# A nanobody against the sulfur carrier subunit of molybdopterin synthase

The surface covered by this nanobody is a stretch of β-sheet, bordered by a helix, several loops and the target's C-terminal tail. It belongs to the molybdopterin synthase sulfur carrier subunit from Bacteroidota, a small protein that supplies sulfur for making the molybdenum cofactor.

Target sequence: MKAEVRVLYFGAAQEATGKSEETIMAADTASLRNQLISRYPALKQIPFRMALNRTLLKGDSGLQKSDTIAIMPPFQGG

Starting nanobody: QVQLQESGGGLVQAGGSLRLSCAVSGSIFSILVTDWYRQAPGKQRELVASLHSSGITYYADSVKGRFTITRDNAKNTVYLQMNSLKPEDTAVYYCHAFVRLSPDRYTGYGYWGQGTQVTVSS

Predicted complex (target, then binder):
Amino acid sequence: MKAEVRVLYFGAAQEATGKSEETIMAADTASLRNQLISRYPALKQIPFRMALNRTLLKGDSGLQKSDTIAIMPPFQGG
Amino acid sequence: QVQLQESGGGLVQAGGSLRLSCAVSGSIFSILVTDWYRQAPGKQRELVASLHSSGITYYADSVKGRFTITRDNAKNTVYLQMNSLKPEDTAVYYCHAFVRLSPDRYTGYGYWGQGTQVTVSS
Repeated sequence: MKAEVRVLYFGAAQEATGKSEETIMAADTASLRNQLISRYPALKQIPFRMALNRTLLKGDSGLQKSDTIAIMPPFQGG
Repeated sequence: QVQLQESGGGLVQAGGSLRLSCAVSGSIFSILVTDWYRQAPGKQRELVASLHSSGITYYADSVKGRFTITRDNAKNTVYLQMNSLKPEDTAVYYCHAFVRLSPDRYTGYGYWGQGTQVTVSS
């Protein structure tokens, strides 16, 4: 079941998407990652991590309405 | 025409505090995200703190609980309050802002400051 989630872009993900945030329908973080890479091919070249509701994800997770996902490139700036 | 100017860096003893400032000037419609990066000698530049226009913040694990990013919208100035400083925090600190240039365009653009040196002595 897809949920309406808020996606926030940090670091190099801002330039890759041209956006600071957007709303996306996704069932889980794995499908969200695939949608983002499909829509923004430049993200494929950035080994970004995701945080769900301010918690850095260690694996995939399901999503619920109004969840917030932060897209965070590596902290080492490169 | 967008310019970022950092200030507030300097030499401080371990355990001390500094507040960095970054003034954003030029023709902009709105600031979407403000960030602080740092680069230590021989290391890659790393993201230290971010403040999203929604109010959501993010901090690198190495500084969480010690650093606080804030913004004064009236002055278009972002701050990094650095407490309990350690020698490992020694680096050039760079301000970065992701901005929207006009109300007619949703695309954002990133701009960098020239950096300010922070040196923490033991």

Nothing here is measured: the structures are computed, and each change in binding reflects how a structure prediction model scores that variant's interface. Residues are numbered sequentially along each chain, without an antibody numbering scheme. Every design makes one substitution in the parent, meaning the best design up to that point. We begin with a nanobody that the model cannot place on the target with confidence.

## 1. Position 33 in CDR1

The first substitution, p.Val33Leu, is expected to hurt binding. It keeps the side chain hydrophobic while making it longer and moving its branch point away from the backbone. Neither the parent nor the variant docks convincingly, so there are no trustworthy contacts to explain the difference. Val33 stays.

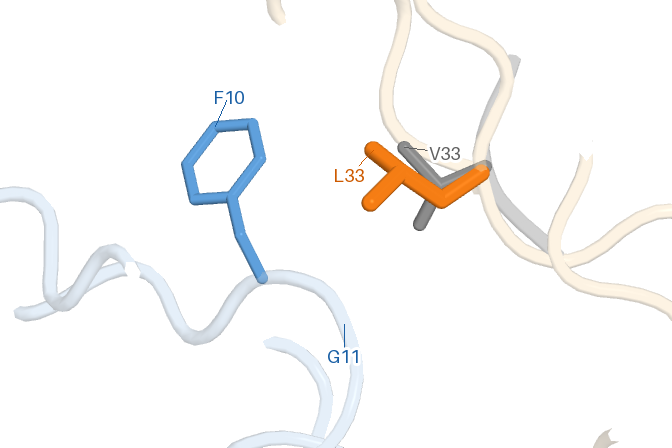
The p.Val33Leu substitution near target Phe10 and Gly11, with the old binder laid onto the new pose, the old side chain in gray, the new one in orange and target residues in blue. In every panel, a dashed line is a polar contact in that particular model; only those that persist from model to model count as bonds in the text.

## 2. Position 98 in CDR3

With p.Phe98Asp, predicted binding is reduced. A large aromatic ring gives way to a short, negatively charged side chain, which offers much less nonpolar surface and is costly to bury. That could account for the result, but with the placement uncertain both before and after, we cannot point to a lost interaction. The parent keeps Phe98.

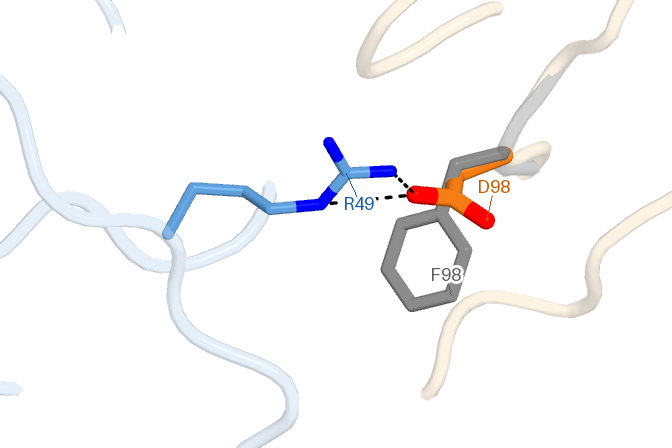
The p.Phe98Asp substitution with target Arg49, the old binder laid onto the new pose.

## 3. Position 35 in CDR1

The p.Asp35Ser substitution is predicted to be advantageous. The nanobody now settles into a pose that can be interpreted, although Ser35 itself makes no consistent contact with the target. The benefit is therefore probably indirect. Perhaps the aspartate's charge is awkward close to the binding face, or the small, neutral serine lets neighbouring side chains sit more comfortably. This design becomes the parent.

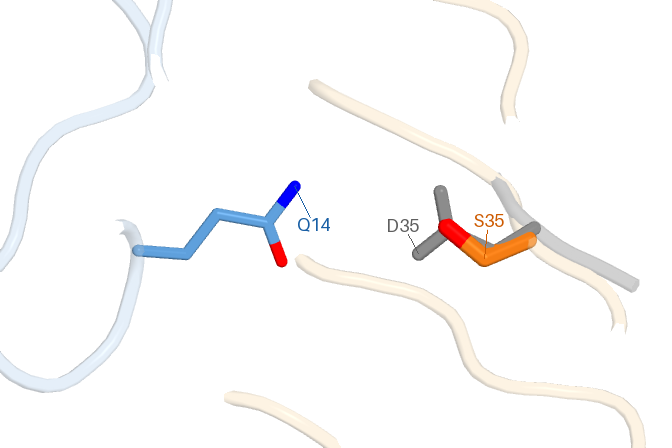
The p.Asp35Ser substitution, drawn with target Gln14.

## 4. Position 58 in CDR2

Next comes p.Tyr58Leu, which is predicted to stabilize the complex substantially. In the parent, Tyr58 lies against target Phe10 and Met72, both on strands. Leucine keeps those partners and also reaches Phe75 in the target's tail. Elsewhere, the nanobody's framework residue Leu47 comes to rest against target Pro73.

These target residues are all nonpolar, and a compact aliphatic side chain plausibly fits among them better than a long, flat ring tipped with a hydroxyl. The new framework contact suggests that the nanobody as a whole sits more snugly against the tail. Leu58 is carried forward with Ser35.

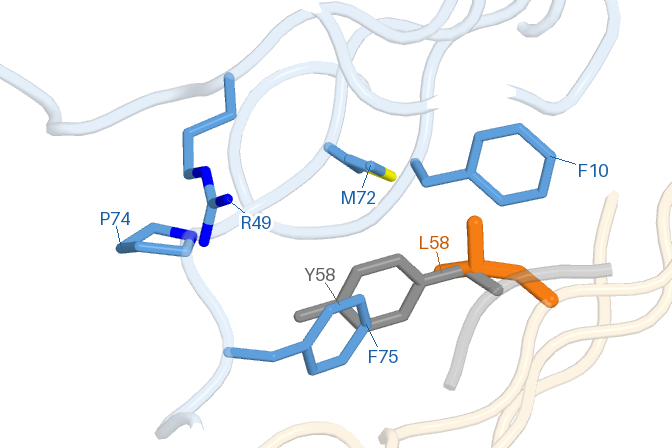
The p.Tyr58Leu substitution among target Phe10, Arg49, Met72, Pro74 and Phe75.

## 5. Position 58 in CDR2

At the same position, p.Leu58His is predicted to be severely damaging. The parent's leucine is nestled against target Phe10, Met72 and Phe75, whereas the histidine variant has no reliable placement at all. An imidazole needs hydrogen-bonding partners that these side chains are poorly equipped to supply. Since both tyrosine and histidine fall well short of leucine, the site appears to prefer an aliphatic group to a ring bearing polar atoms. Leu58 remains.

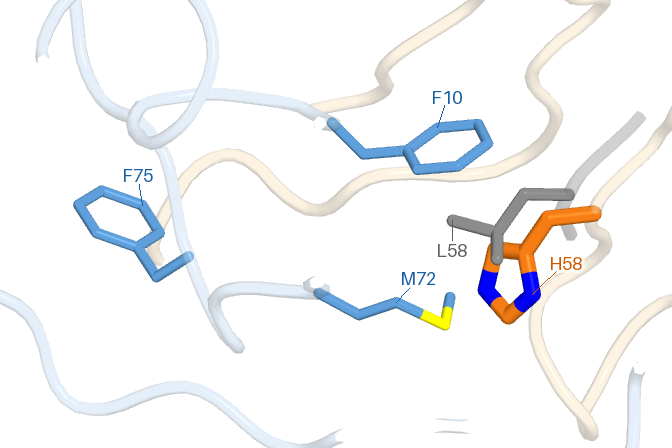
The p.Leu58His substitution beside target Phe10, Met72 and Phe75.

## 6. Position 33 in CDR1

The design carrying p.Val33His is far inferior by the score. In the current parent, Val33 sits against Gln14 on the target's helix; with histidine there, the model loses confidence in the pose. Leucine also fared worse than valine, albeit in the starting background. Both replacements are larger, so the simplest inference is that space is tight and a small, β-branched residue suits it. Val33 is retained.

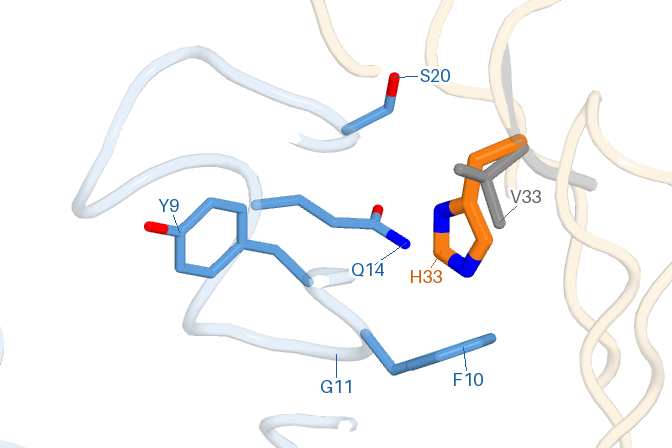
The p.Val33His substitution with target Tyr9, Phe10, Gly11, Gln14 and Ser20, the variant laid onto the earlier design's pose.

## 7. Position 108 in CDR3

Introducing p.Gly108Ser is expected to hurt. The nanobody's Gly108 forms a backbone-to-backbone hydrogen bond with Gly18 in a target loop, and serine reduces this to a glancing contact. Glycine permits close approaches and backbone angles that other residues find difficult, so even a small side chain may be enough to pull the two chains out of alignment. The glycine stays.

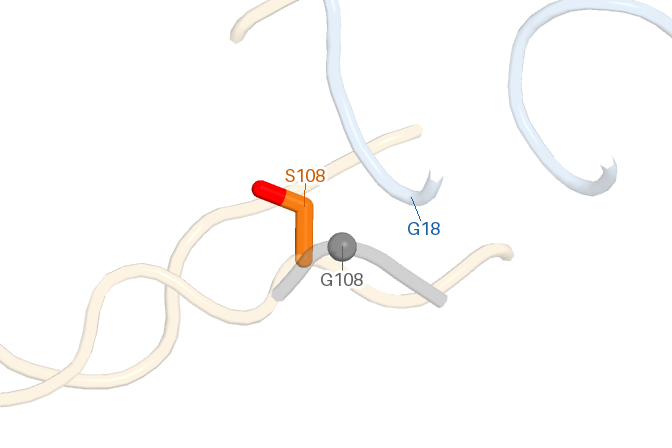
The p.Gly108Ser substitution opposite target Gly18.

## 8. Position 50 in CDR2

Predicted binding is sharply reduced by p.Ser50Asp. The parent's Ser50 lies against target Phe10, and the aspartate variant can no longer be docked with confidence. A small, neutral serine can tuck in beside an aromatic ring, but a carboxylate there would probably have to shed water without finding a compensating partner. We continue with Ser50.

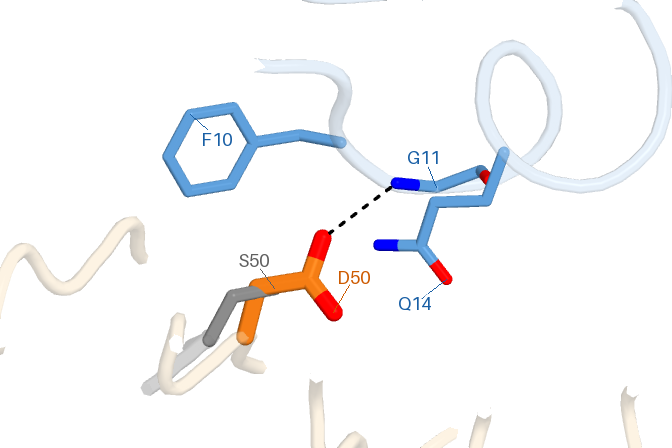
The p.Ser50Asp substitution near target Phe10, Gly11 and Gln14.

## 9. Position 106 in CDR3

The p.Tyr106Trp substitution is predicted to be tolerated, with no real gain or loss. Tyrosine only grazes target Gly18, and tryptophan does the same. The larger ring finds nothing more to rest on, as one might expect at the rim of an interface. The parent keeps Tyr106.

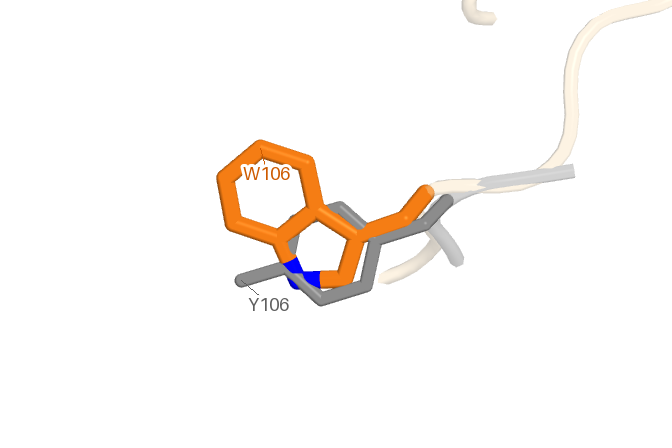
The p.Tyr106Trp substitution, with no target residue close enough to be drawn.

## 10. Position 52 in CDR2

For p.His52Leu, the prediction is a strongly destabilized complex. His52 lies against target Leu8, Phe10, Ser20 and Glu21, and it also hydrogen-bonds to the backbone of Ser20. With leucine, the pose becomes unreliable.

This is the reverse of the preference at position 58, and the surroundings suggest why. Here the target presents nonpolar side chains next to an available backbone group. Histidine can serve both, with its flat ring and its nitrogens, while a leucine side chain cannot hydrogen-bond. His52 is kept.

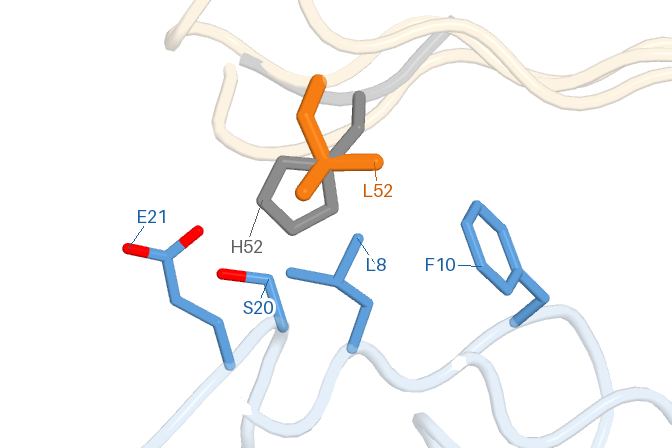
The p.His52Leu substitution among target Leu8, Phe10, Ser20 and Glu21.

## 11. Position 59 in CDR2

Predicted binding is essentially unchanged by p.Tyr59Val. Either residue merely brushes target Phe75, but contacts shift in CDR3. The nanobody's Tyr106 gains a backbone-to-backbone hydrogen bond with target Ser20 and settles against Glu21, while its His96 loses a hydrogen bond to target Glu15. These changes may roughly cancel. With no net advantage, the valine is not adopted.

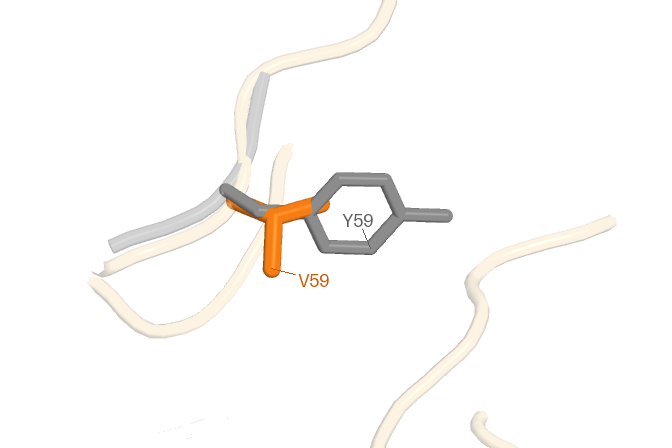
The p.Tyr59Val substitution, with no target residue near enough to appear.

## 12. Position 104 in CDR3

The p.Asp104Ser design is inferior to the parent by the score. Neither aspartate nor serine touches the target consistently, so the contacts do not explain this result. The aspartate might help shape the CDR3 loop, but that is conjecture. Asp104 stays.

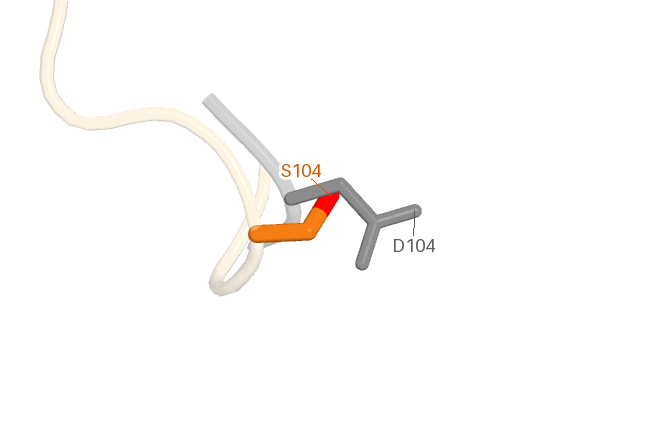
The p.Asp104Ser substitution, with no target residue within drawing distance.

## 13. Position 59 in CDR2

Here p.Tyr59Asn is predicted to be damaging. Like tyrosine, asparagine only skims target Phe75. The hydrogen bond from nanobody His96 to target Glu15 disappears, as it does with valine, but this time Tyr106 gains nothing in return. That uncompensated loss may account for the difference, although it is unclear how position 59 influences CDR3. The parent retains Tyr59.

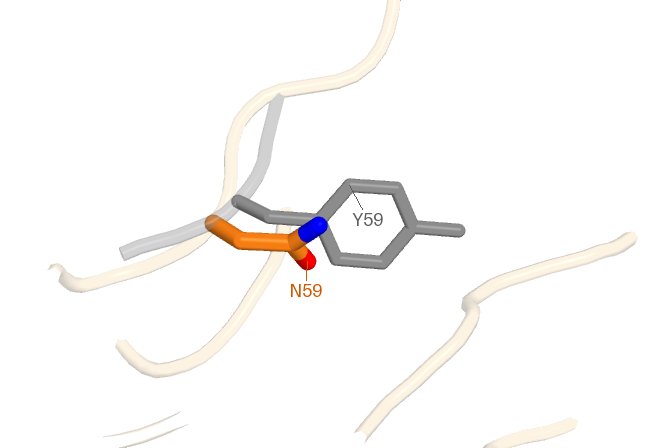
The p.Tyr59Asn substitution, with no target residue close enough to be shown.

## 14. Position 56 in CDR2

The p.Ile56Tyr substitution is expected to help. Isoleucine touches only target Leu8. Tyrosine keeps that contact and extends to Phe10, Thr68 and Ala70 on the strands, as well as Arg54 in a loop. A broad ring seems well suited to this part of the sheet, where it can cover small side chains while its hydroxyl is compatible with the more polar border. Tyr56 joins Ser35 and Leu58 in the new parent.

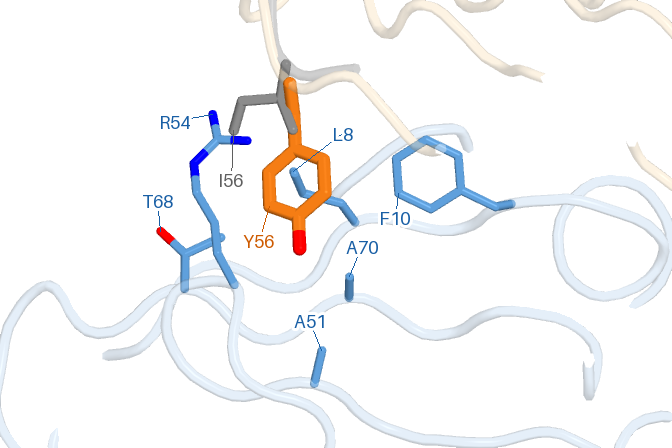
The p.Ile56Tyr substitution with target Leu8, Phe10, Ala51, Arg54, Thr68 and Ala70.

## 15. Position 59 in CDR2

With p.Tyr59Gln, predicted binding stays about level. Glutamine makes the same marginal contact with target Phe75 as tyrosine, and nothing notable changes elsewhere. Since both valine and glutamine are tolerated, neither an aromatic ring nor a hydrophobic side chain seems necessary, and polarity alone is unlikely to explain the asparagine result. Tyr59 is left in place.

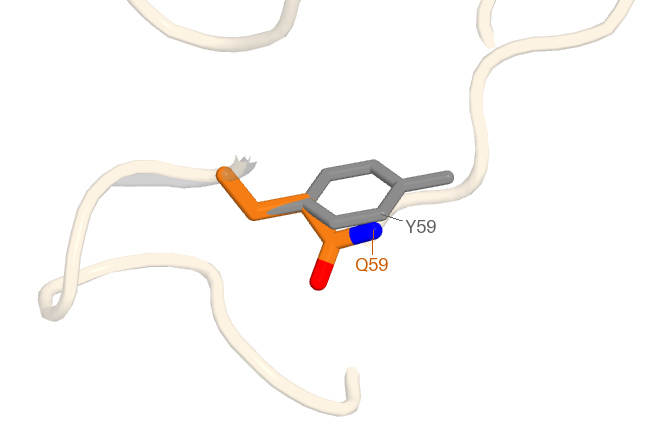
The p.Tyr59Gln substitution, with no target residue lying near enough to draw.

## 16. Position 55 in CDR2

The p.Gly55Gln substitution is predicted to be tolerated, scoring much like the parent. Gly55 has no persistent contact with the target, and glutamine just reaches target Arg54. There is apparently room for a side chain, but so light a touch brings no clear advantage. Gly55 is retained.

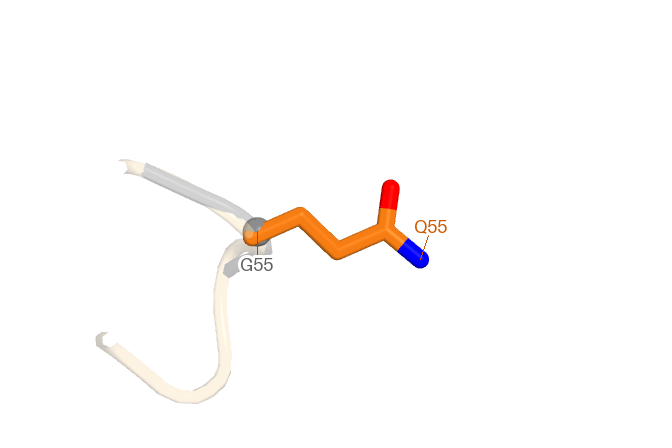
The p.Gly55Gln substitution, with no target residue close enough to be included.

## The resulting nanobody

The best design overall is design 14, which carries p.Asp35Ser, p.Ile56Tyr and p.Tyr58Leu. It is far superior to the starting nanobody by the score, and its interface is predicted with confidence, though whether it really binds is unknown.

Final nanobody: QVQLQESGGGLVQAGGSLRLSCAVSGSIFSILVTSWYRQAPGKQRELVASLHSSGYTLYADSVKGRFTITRDNAKNTVYLQMNSLKPEDTAVYYCHAFVRLSPDRYTGYGYWGQGTQVTVSS

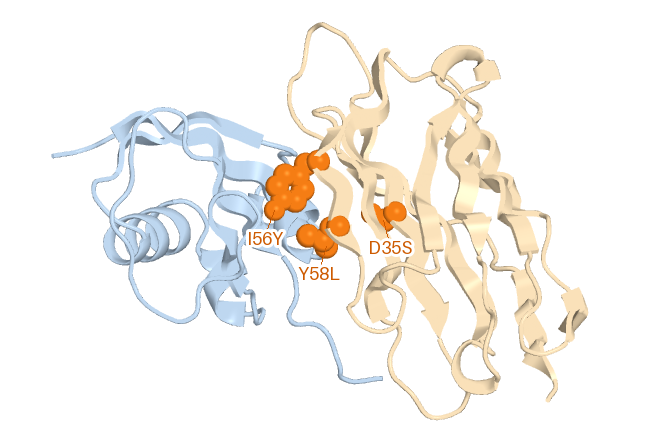
The whole final complex, with the target in pale blue, the binder in pale orange and the side chains that differ from the start as orange spheres.

## What this target wants from a binder

The predictions favor a binder built around target Phe10, which the nanobody surrounds with Val33, Ser50, His52, Tyr56 and Leu58. Each position has its own preference: small and nonpolar at 33, small and uncharged at 50, and a ring able to hydrogen-bond to the backbone of target Ser20 at 52. A broad aromatic is favored at 56, spanning the sheet from target Leu8 to Thr68 and Ala70. At 58, an aliphatic side chain best suits target Met72 and Phe75. The nanobody's framework extends that nonpolar contact along the tail, with Leu47 against target Pro73 and Phe75, and Ala60 also against Phe75.

Along the target's helix and the loop that follows it, the modelled interface relies on both shape and hydrogen bonds. The nanobody's Phe98 covers target Gln14, Gly18, Lys19 and Ser20, and its Leu32 also meets Ser20. His96 hydrogen-bonds to target Glu15, and glycine at 108 allows the backbone to pair with target Gly18.

The predictions argue against aspartate at nanobody positions 35, 50 and 98, although it is preferred to serine at 104. They also disfavor extra bulk at 33 and 108, a ring with polar atoms at 58, leucine at 52 and asparagine at 59. The other substitutions tried at the rim, at 55, 59 and 106, make little predicted difference, so the advantage appears to lie in fitting the surface around target Phe10 closely.